# Mutations in a nanobody directed at a DUF982 domain-containing protein

Target, a DUF982 domain-containing protein from the Rhizobium/Agrobacterium group: MFRRYVRDYDLPLLGGDMDMCQKVFDIVCAQLHIEAGSELESRLAANIIQFYKQGFPSEPQLMIMARTVAIS

Starting binder, a 120-residue nanobody (VHH): EVQLVESGGGLVQPGRSLTLSCAASGFTFSTAAMGWYRQAPGKQRELVAAIMGDVTYYIDSVRGRFTISRDNAKNSIYLQMNSLRPEDTALYYCARVEETDDGYELIYYWGQGTQVTVSS

Predicted starting complex, target first:
């Protein structure tokens, strides 16, 4: 689950966007067949959080960027 | 037609700097996901850095040394490479990343590459 990668101090920053980040996380994991508990899963979560904190404005843009860097 | 043209490669000594440029055309530049990839001899192409809007990503081996940036007025992205090492030697490619119309897959467009050689 995406939430287990969210540290307590990040929770207020995400706010109502937690559902969007969770959605992006779930979709990318399914598309790339990322196993639960894997290192790839934890890196994907960290990347989504970092992109959000840098000011990503929309779900489609966050999706593209998260997938782009995950495939590397 | 999507076109990407890299430039700025060359032969440099370890510890020196280079700036790569990628001129882009044929798509809406300001919202595109773009990146720099590199391929060393005998190795697979790997991501180096990516940018979309103001958001950036770097692989660990270049973080703190390389900086990706973009200039919307020039439809260009750049890679500032500082503290270059011999292991940075590679053919560097600019890439644009899109989603398919249905949004389920990614499509990559590649430039021709620019050679960076870091050697004494």
């Amino acid at each position: 689950m995406f939430r287990r990668y969210v540290r307590d101090y990040d929770l207020p920053l995400l706010g109502g966007d937690m559902d969007m980040c969770q959605k992006v996380f779930d979709i990318v994991c399914a598309q790339l067949h990322i196993e639960a508990g894997s290192e790839l899963e934890s890196r994907l979560a960290a990347n989504i959080i970092q992109f959000y904190k840098q000011g990503f404005p929309s779900e489609p843009q966050l999706m593209i960027m998260a997938r782009t860097v995950a495939i590397s | 037609e999507v076109q990407l043209v890299e430039s700025g490669g060359g032969l440099v000594q370890p510890g020196r700097s280079l700036t790569l440029s990628c001129a882009a055309s044929g798509f809406t530049f300001s919202t595109a996901a773009m990146g720099w990839y590199r391929q060393a001899p005998g190795k697979q192409r790997e991501l180096v850095a990516a940018i979309m809007g103001d958001v950036t990503y770097y692989i660990d081996s270049v973080r703190g040394r390389f900086t990706i940036s973009r200039d919307n007025a020039k439809n260009s992205i750049y890679l500032q490479m500082n503290s270059l090492r011999p292991e940075d030697t590679a053919l560097y490619y600019c890439a644009r990343v899109e989603e398919t119309d249905d949004g389920y897959e990614l499509i990559y467009y590649w430039g021709q590459g620019t050679q960076v050689t870091v050697s004494s």

The site was mostly helical and combined nonpolar side chains with polar neighbours. The binder's CDR2 lay against target N47, F51, Q54, Q61, I64, M65 and V69, while CDR3 met target I64 and R67. Binder framework residue L47 rested on target V69 and S72.

All structures and binding outcomes described here were computed, not measured. Residues are numbered sequentially along each chain, without an antibody numbering scheme. Each round modified the working design, meaning the best variant up to that point.

## Round 1: Y57R

Y57R replaced a CDR2 tyrosine that lay against target N47, F51 and V69. When evaluated, the mutation was predicted to hurt binding severely. No reliable pose emerged, so the arginine's contacts were unknown. A flexible, charged side chain was probably a poor substitute for an aromatic ring on this largely nonpolar patch.

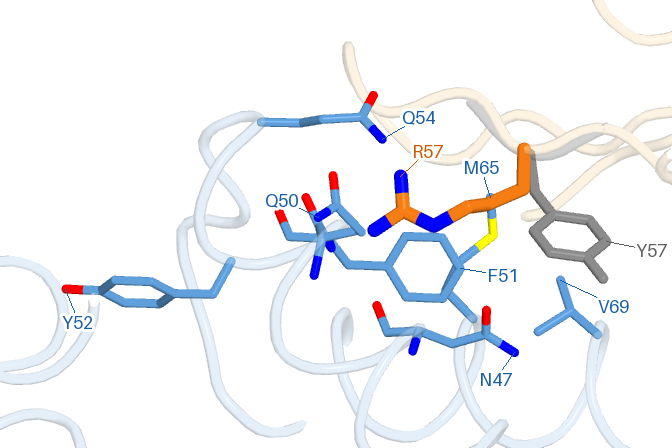
Y57R overlaid on the earlier pose near target N47, F51 and V69, with the old side chain gray, the new one orange and target residues blue. Only one of the repeated predictions is pictured each time, with dashes for its possible hydrogen bonds; the text counts only contacts that most of the models share.

## Round 2: L106S

Binder L106, in CDR3, rested against target R67. Introducing L106S lowered the predicted affinity, and the variant could not be placed with confidence. Leucine can cover the hydrocarbon portion of an arginine side chain, and the small, polar serine presumably gave up that packing.

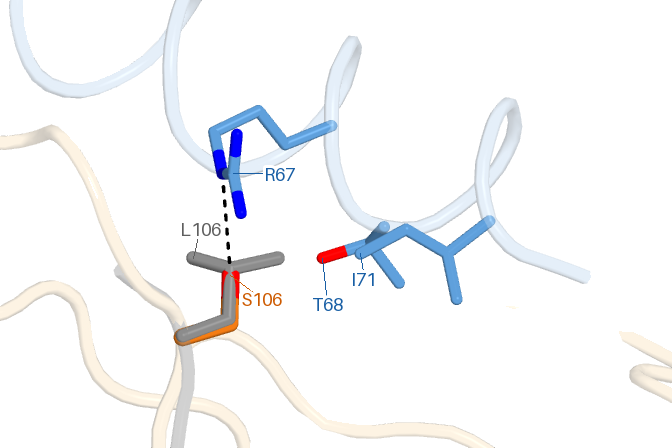
L106S beside target R67, T68 and I71.

## Round 3: Y108V

Y108V shortened a CDR3 residue that only grazed target T68 and I71. Modelled affinity afterwards stood far below that of the working design, with no dependable pose. The tyrosine's slight contacts did not explain so large a loss. Its ring may instead have supported the conformation of CDR3.

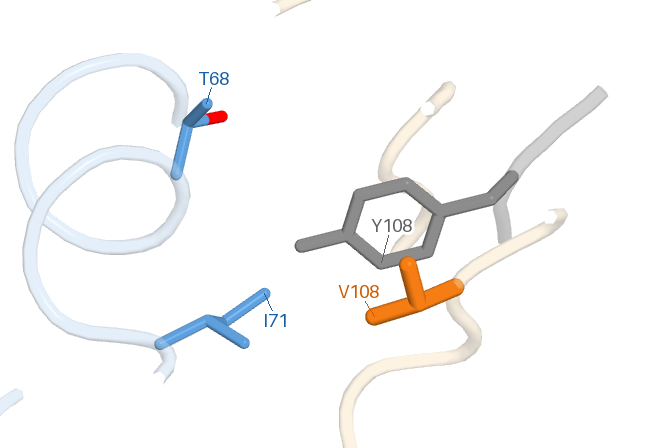
Y108V beside target T68 and I71.

## Round 4: G103A+Y108P

G103A+Y108P altered two CDR3 residues at the margin of the interface, G103 near target Q31 and R67, and Y108 near target T68 and I71. The pair greatly impaired computed binding and left the pose unresolved. Both substitutions restrict the backbone and could have distorted the loop. Their effects were not separated, although replacing Y108 alone had already been costly.

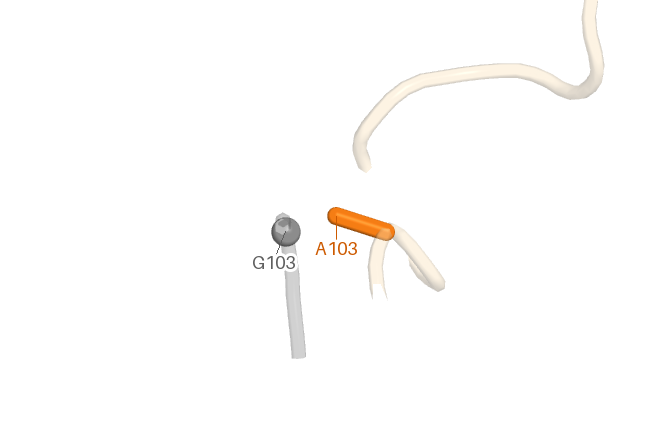
The G103A mutation overlaid on the earlier pose, with no target residue close enough to be drawn.

## Round 5: V55R

Binder V55, in CDR2, sat against target F51 and Q54. Introducing V55R sharply reduced the expected affinity, and no trustworthy contacts could be assigned. A compact nonpolar side chain suits the surface of a phenylalanine, whereas arginine probably brought more length and charge than this position could accommodate.

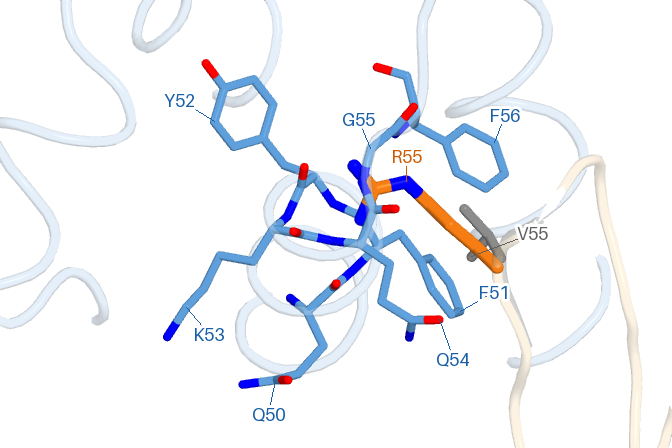
V55R superimposed on the earlier pose, with target residues including F51, Q54 and G55.

## Round 6: T56E+Y57T

T56E+Y57T changed adjacent CDR2 residues. T56 had a backbone hydrogen bond to target Q54, and Y57 covered target N47, F51 and V69. Predicted affinity fell far below that of the working design, and the binding geometry was uncertain. Threonine was probably too short to span the tyrosine's patch. A backbone bond can in principle survive a side-chain change, but the effect of T56E was not isolated.

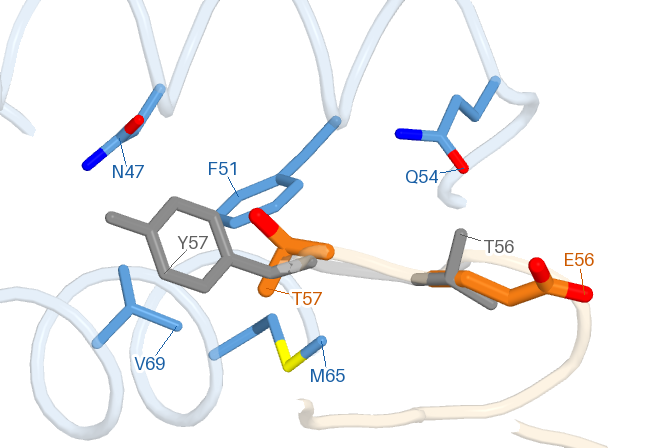
T56E+Y57T overlaid on the earlier pose near target N47, F51, Q54 and V69.

## Round 7: L106Y

L106Y put an aromatic ring in place of the binder leucine that contacted target R67. Evaluation predicted a large loss of binding, greater than with serine. The complex had no convincing arrangement. The longer, more rigid tyrosine may have crowded the target helix, which would make excess bulk more costly here than lost packing.

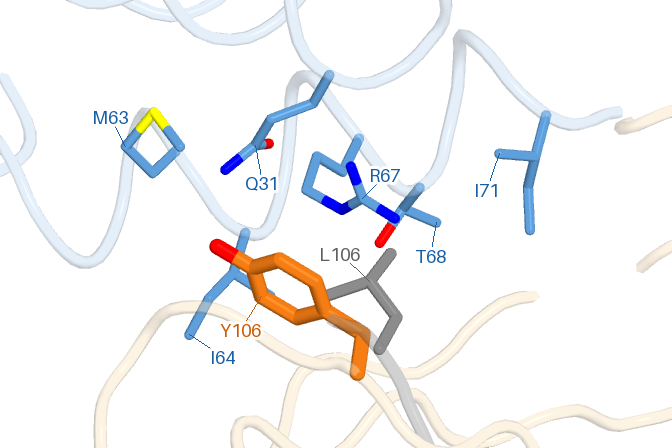
L106Y among target residues including I64, R67, T68 and I71.

## Round 8: G103Q+Y108L

Binder G103 lightly touched target Q31 and R67, and binder Y108 brushed target T68 and I71. Introducing G103Q+Y108L greatly lowered the modelled affinity, leaving no reliable view of the new contacts. The result was consistent with a need for tyrosine at position 108 that an aliphatic residue could not meet, though the glutamine may also have contributed.

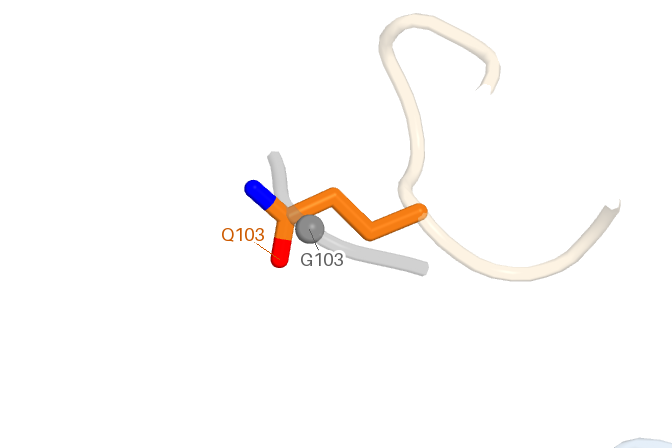
The G103Q mutation, with no target residue near enough to be shown.

## Round 9: V55T+Y108V

V55T+Y108V changed the binder valine lying on target F51 and Q54, together with the tyrosine bordering target T68 and I71. Computed affinity stood far below that of the working design, and the pose was undetermined. Threonine resembles valine in shape but exchanges a methyl group for a hydroxyl. Because Y108V alone had produced a large predicted loss, this round revealed little about that exchange.

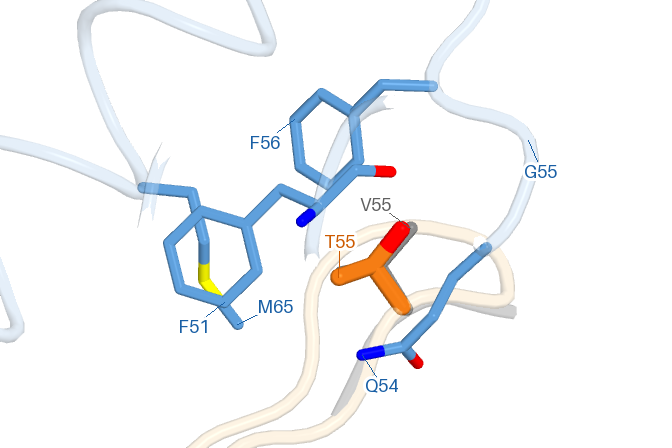
The V55T mutation overlaid on the earlier pose near target F51, Q54 and M65.

## Round 10: L106I

L106I replaced the binder leucine next to target R67 with its isomer. The mutation was predicted to hurt binding, though less than tyrosine had, and it yielded no well-defined complex. Isoleucine retains the size and nonpolar character of leucine but branches closer to the backbone, so shape appeared to matter at this position.

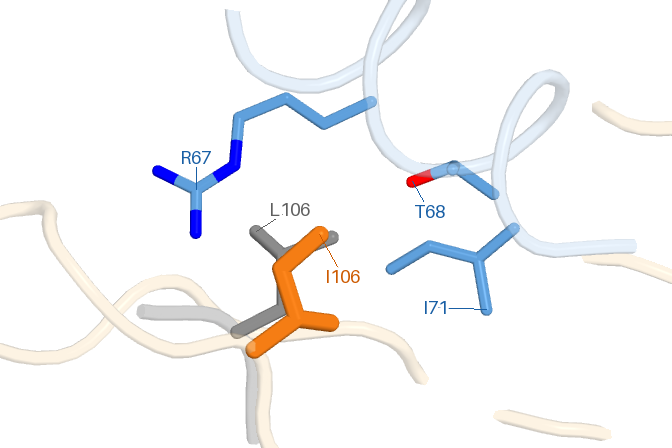
L106I beside target R67, T68 and I71.

## Round 11: L106V

L106V placed a shorter branched residue at the same contact with target R67. Introducing it reduced the predicted affinity, again without a dependable pose. Valine branches as early as isoleucine and has less reach. Together, the four substitutions suggested that leucine's particular length and branching fitted best against the arginine.

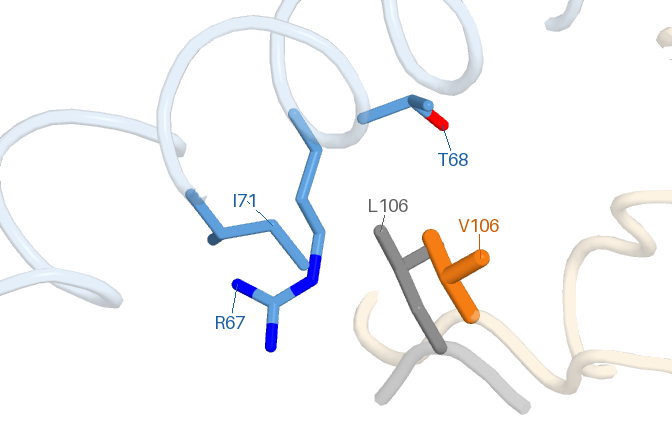
L106V beside target R67, T68 and I71.

## Round 12: I51Y+E99T

I51Y+E99T combined mutations in two loops. I51 in CDR2 had minimal contact with target M65, and E99 in CDR3 leaned on target I64. Expected affinity dropped far below that of the working design, and the variant could not be positioned reliably. Tyrosine may have disturbed the packing beneath CDR2, or threonine may have covered I64 less well. Neither was tested alone, and the starting sequence remained the working design.

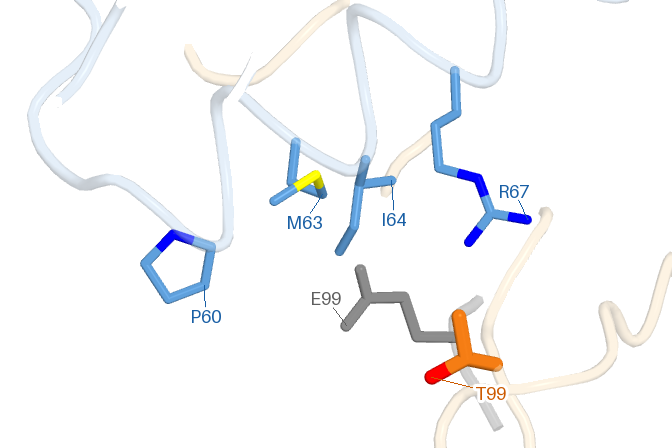
The E99T mutation overlaid on the earlier pose near target P60, M63, I64 and R67.

## Round 13: V97I

V97I added one carbon to a CDR3 residue in light contact with target I64 and T68. On evaluation it was predicted to help binding, and it was carried forward. I97 still only skimmed the same two residues, so the contacts did not account for the gain. Slightly fuller nonpolar packing near I64 was one possible cause.

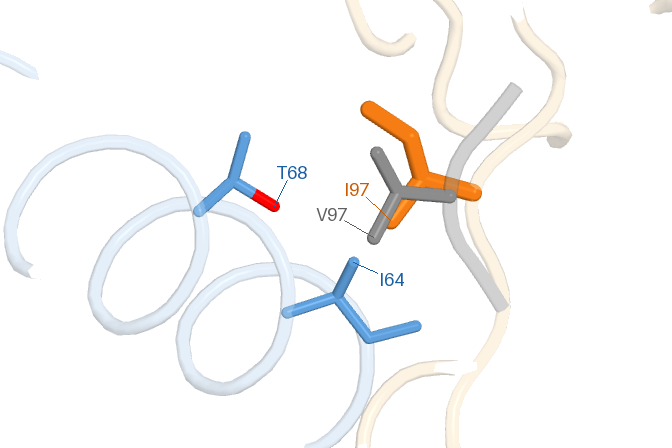
V97I beside target I64 and T68.

## Round 14: Y104G

Binder Y104, in CDR3, made a backbone hydrogen bond to target R67. Introducing Y104G raised the predicted affinity, and the mutation joined V97I in the working design. G104 had only a faint contact with target Q31, but in this design the neighbouring binder G103 made backbone hydrogen bonds to both Q31 and R67. Two consecutive glycines may have let the loop bring its backbone closer to these polar groups.

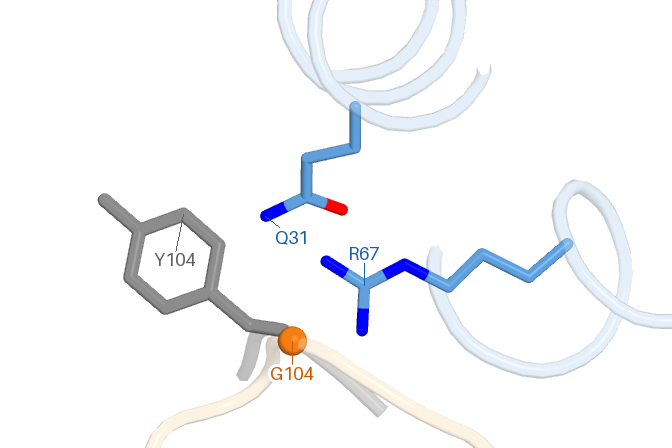
Y104G beside target Q31 and R67.

## Round 15: G103E

G103E added an acidic side chain to the binder glycine whose backbone now bonded to target Q31 and R67. Modelled affinity stood about level with that of the working design, and the mutation was not retained. E103 touched both residues only lightly, without the hydrogen bonds or a salt bridge. Longer-range attraction to the positive R67 might have offset the lost bonds.

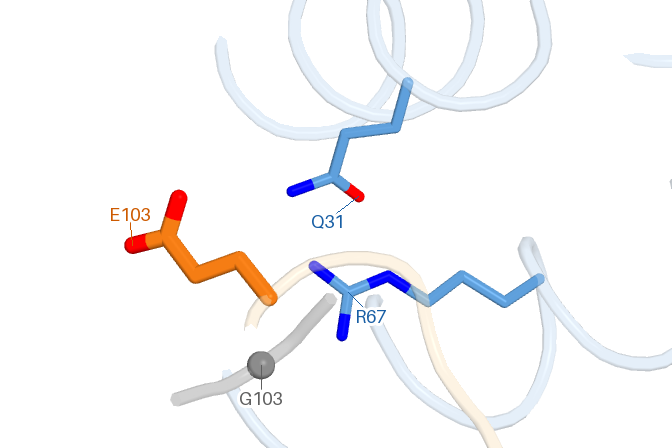
G103E beside target Q31 and R67.

## Round 16: Y57L

Y57L substituted an aliphatic residue for the binder tyrosine spanning target N47, F51 and V69. The mutation was computed to weaken binding greatly and was set aside. L57 kept contact with F51 and V69 but no longer reached N47, and binder G103 lost its backbone hydrogen bond to target Q31. Along with the arginine and threonine variants, this suggested that the position needed the breadth and reach of tyrosine, for which hydrophobicity alone was no substitute.

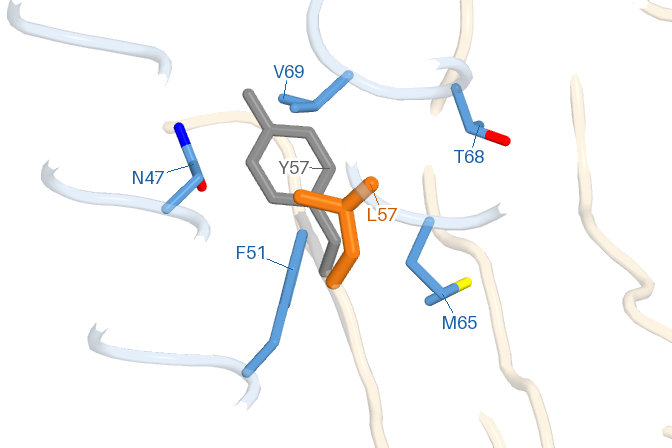
Y57L among target N47, F51, M65, T68 and V69.

## Round 17: M52L+E99F

Binder M52, in CDR2, lay against target Q61, I64 and M65, and binder E99 by now formed a salt bridge with target R67. Introducing M52L+E99F increased the predicted affinity, and both mutations were kept.

L52 contacted Q61 and M65, while F99 spread across target M63, I64 and R67. The backbone hydrogen bond to R67 passed from binder G103 to G104, and binder L106 lost a contact with target T68. Covering nonpolar helix surface with a ring may have outweighed the lost salt bridge, but the gain could not be assigned to either mutation alone.

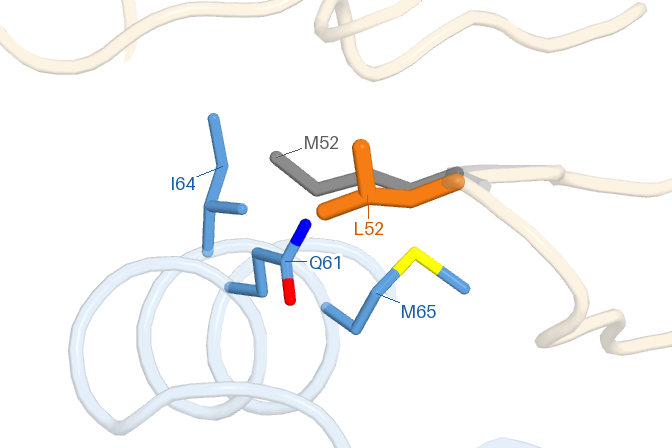
The M52L mutation beside target Q61, I64 and M65.

## M52L+V97I+E99F+Y104G

The best design in the series carried these four mutations and was predicted to bind far better than the starting nanobody.

Final sequence: EVQLVESGGGLVQPGRSLTLSCAASGFTFSTAAMGWYRQAPGKQRELVAAILGDVTYYIDSVRGRFTISRDNAKNSIYLQMNSLRPEDTALYYCARIEFTDDGGELIYYWGQGTQVTVSS

Its interface was modelled with moderate confidence. Binder A33, I97 and F99 gathered around target I64, and binder A50, L52 and V55 around target M65. Target R67 was held by packing from F99 and L106, a backbone hydrogen bond from G104 and a salt bridge with binder E105.

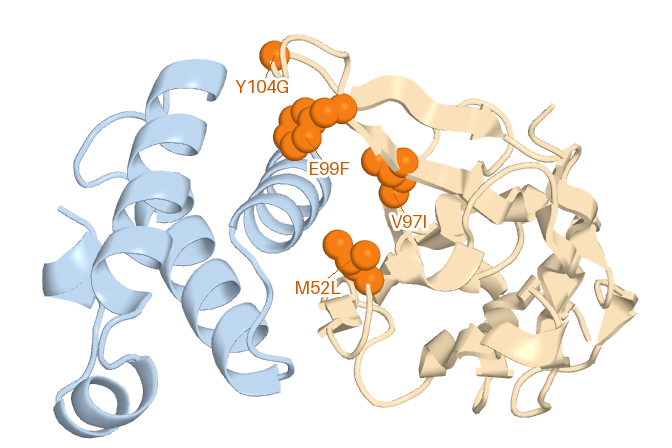
The final complex, with the target pale blue, the binder pale orange and side chains that differ from the start shown as orange spheres.

## What this target wants from a binder

The predictions favored closely fitted nonpolar side chains over the target's helices, with hydrogen bonds alongside them. In CDR2, this meant tyrosine at position 57 across target N47, F51 and V69, a compact valine at 55 beside F51, and T56 bonding to target Q54. Over target M63, I64 and M65, the preferred binder residues were isoleucine at 97 and, as a pair, leucine at 52 and phenylalanine at 99. Near target Q31 and R67, the models favored leucine at 106 and glycine at 104, with the loop backbone supplying hydrogen bonds. Position 103 tolerated glutamate in a design containing G104.

The changes to avoid, according to the predictions, were replacing binder Y57, placing arginine at 55, combining I51Y with E99T, and altering the size or branching of L106, especially to tyrosine. They also favored keeping binder Y108: although it scarcely met the target, every variant lacking it was expected to bind far less well.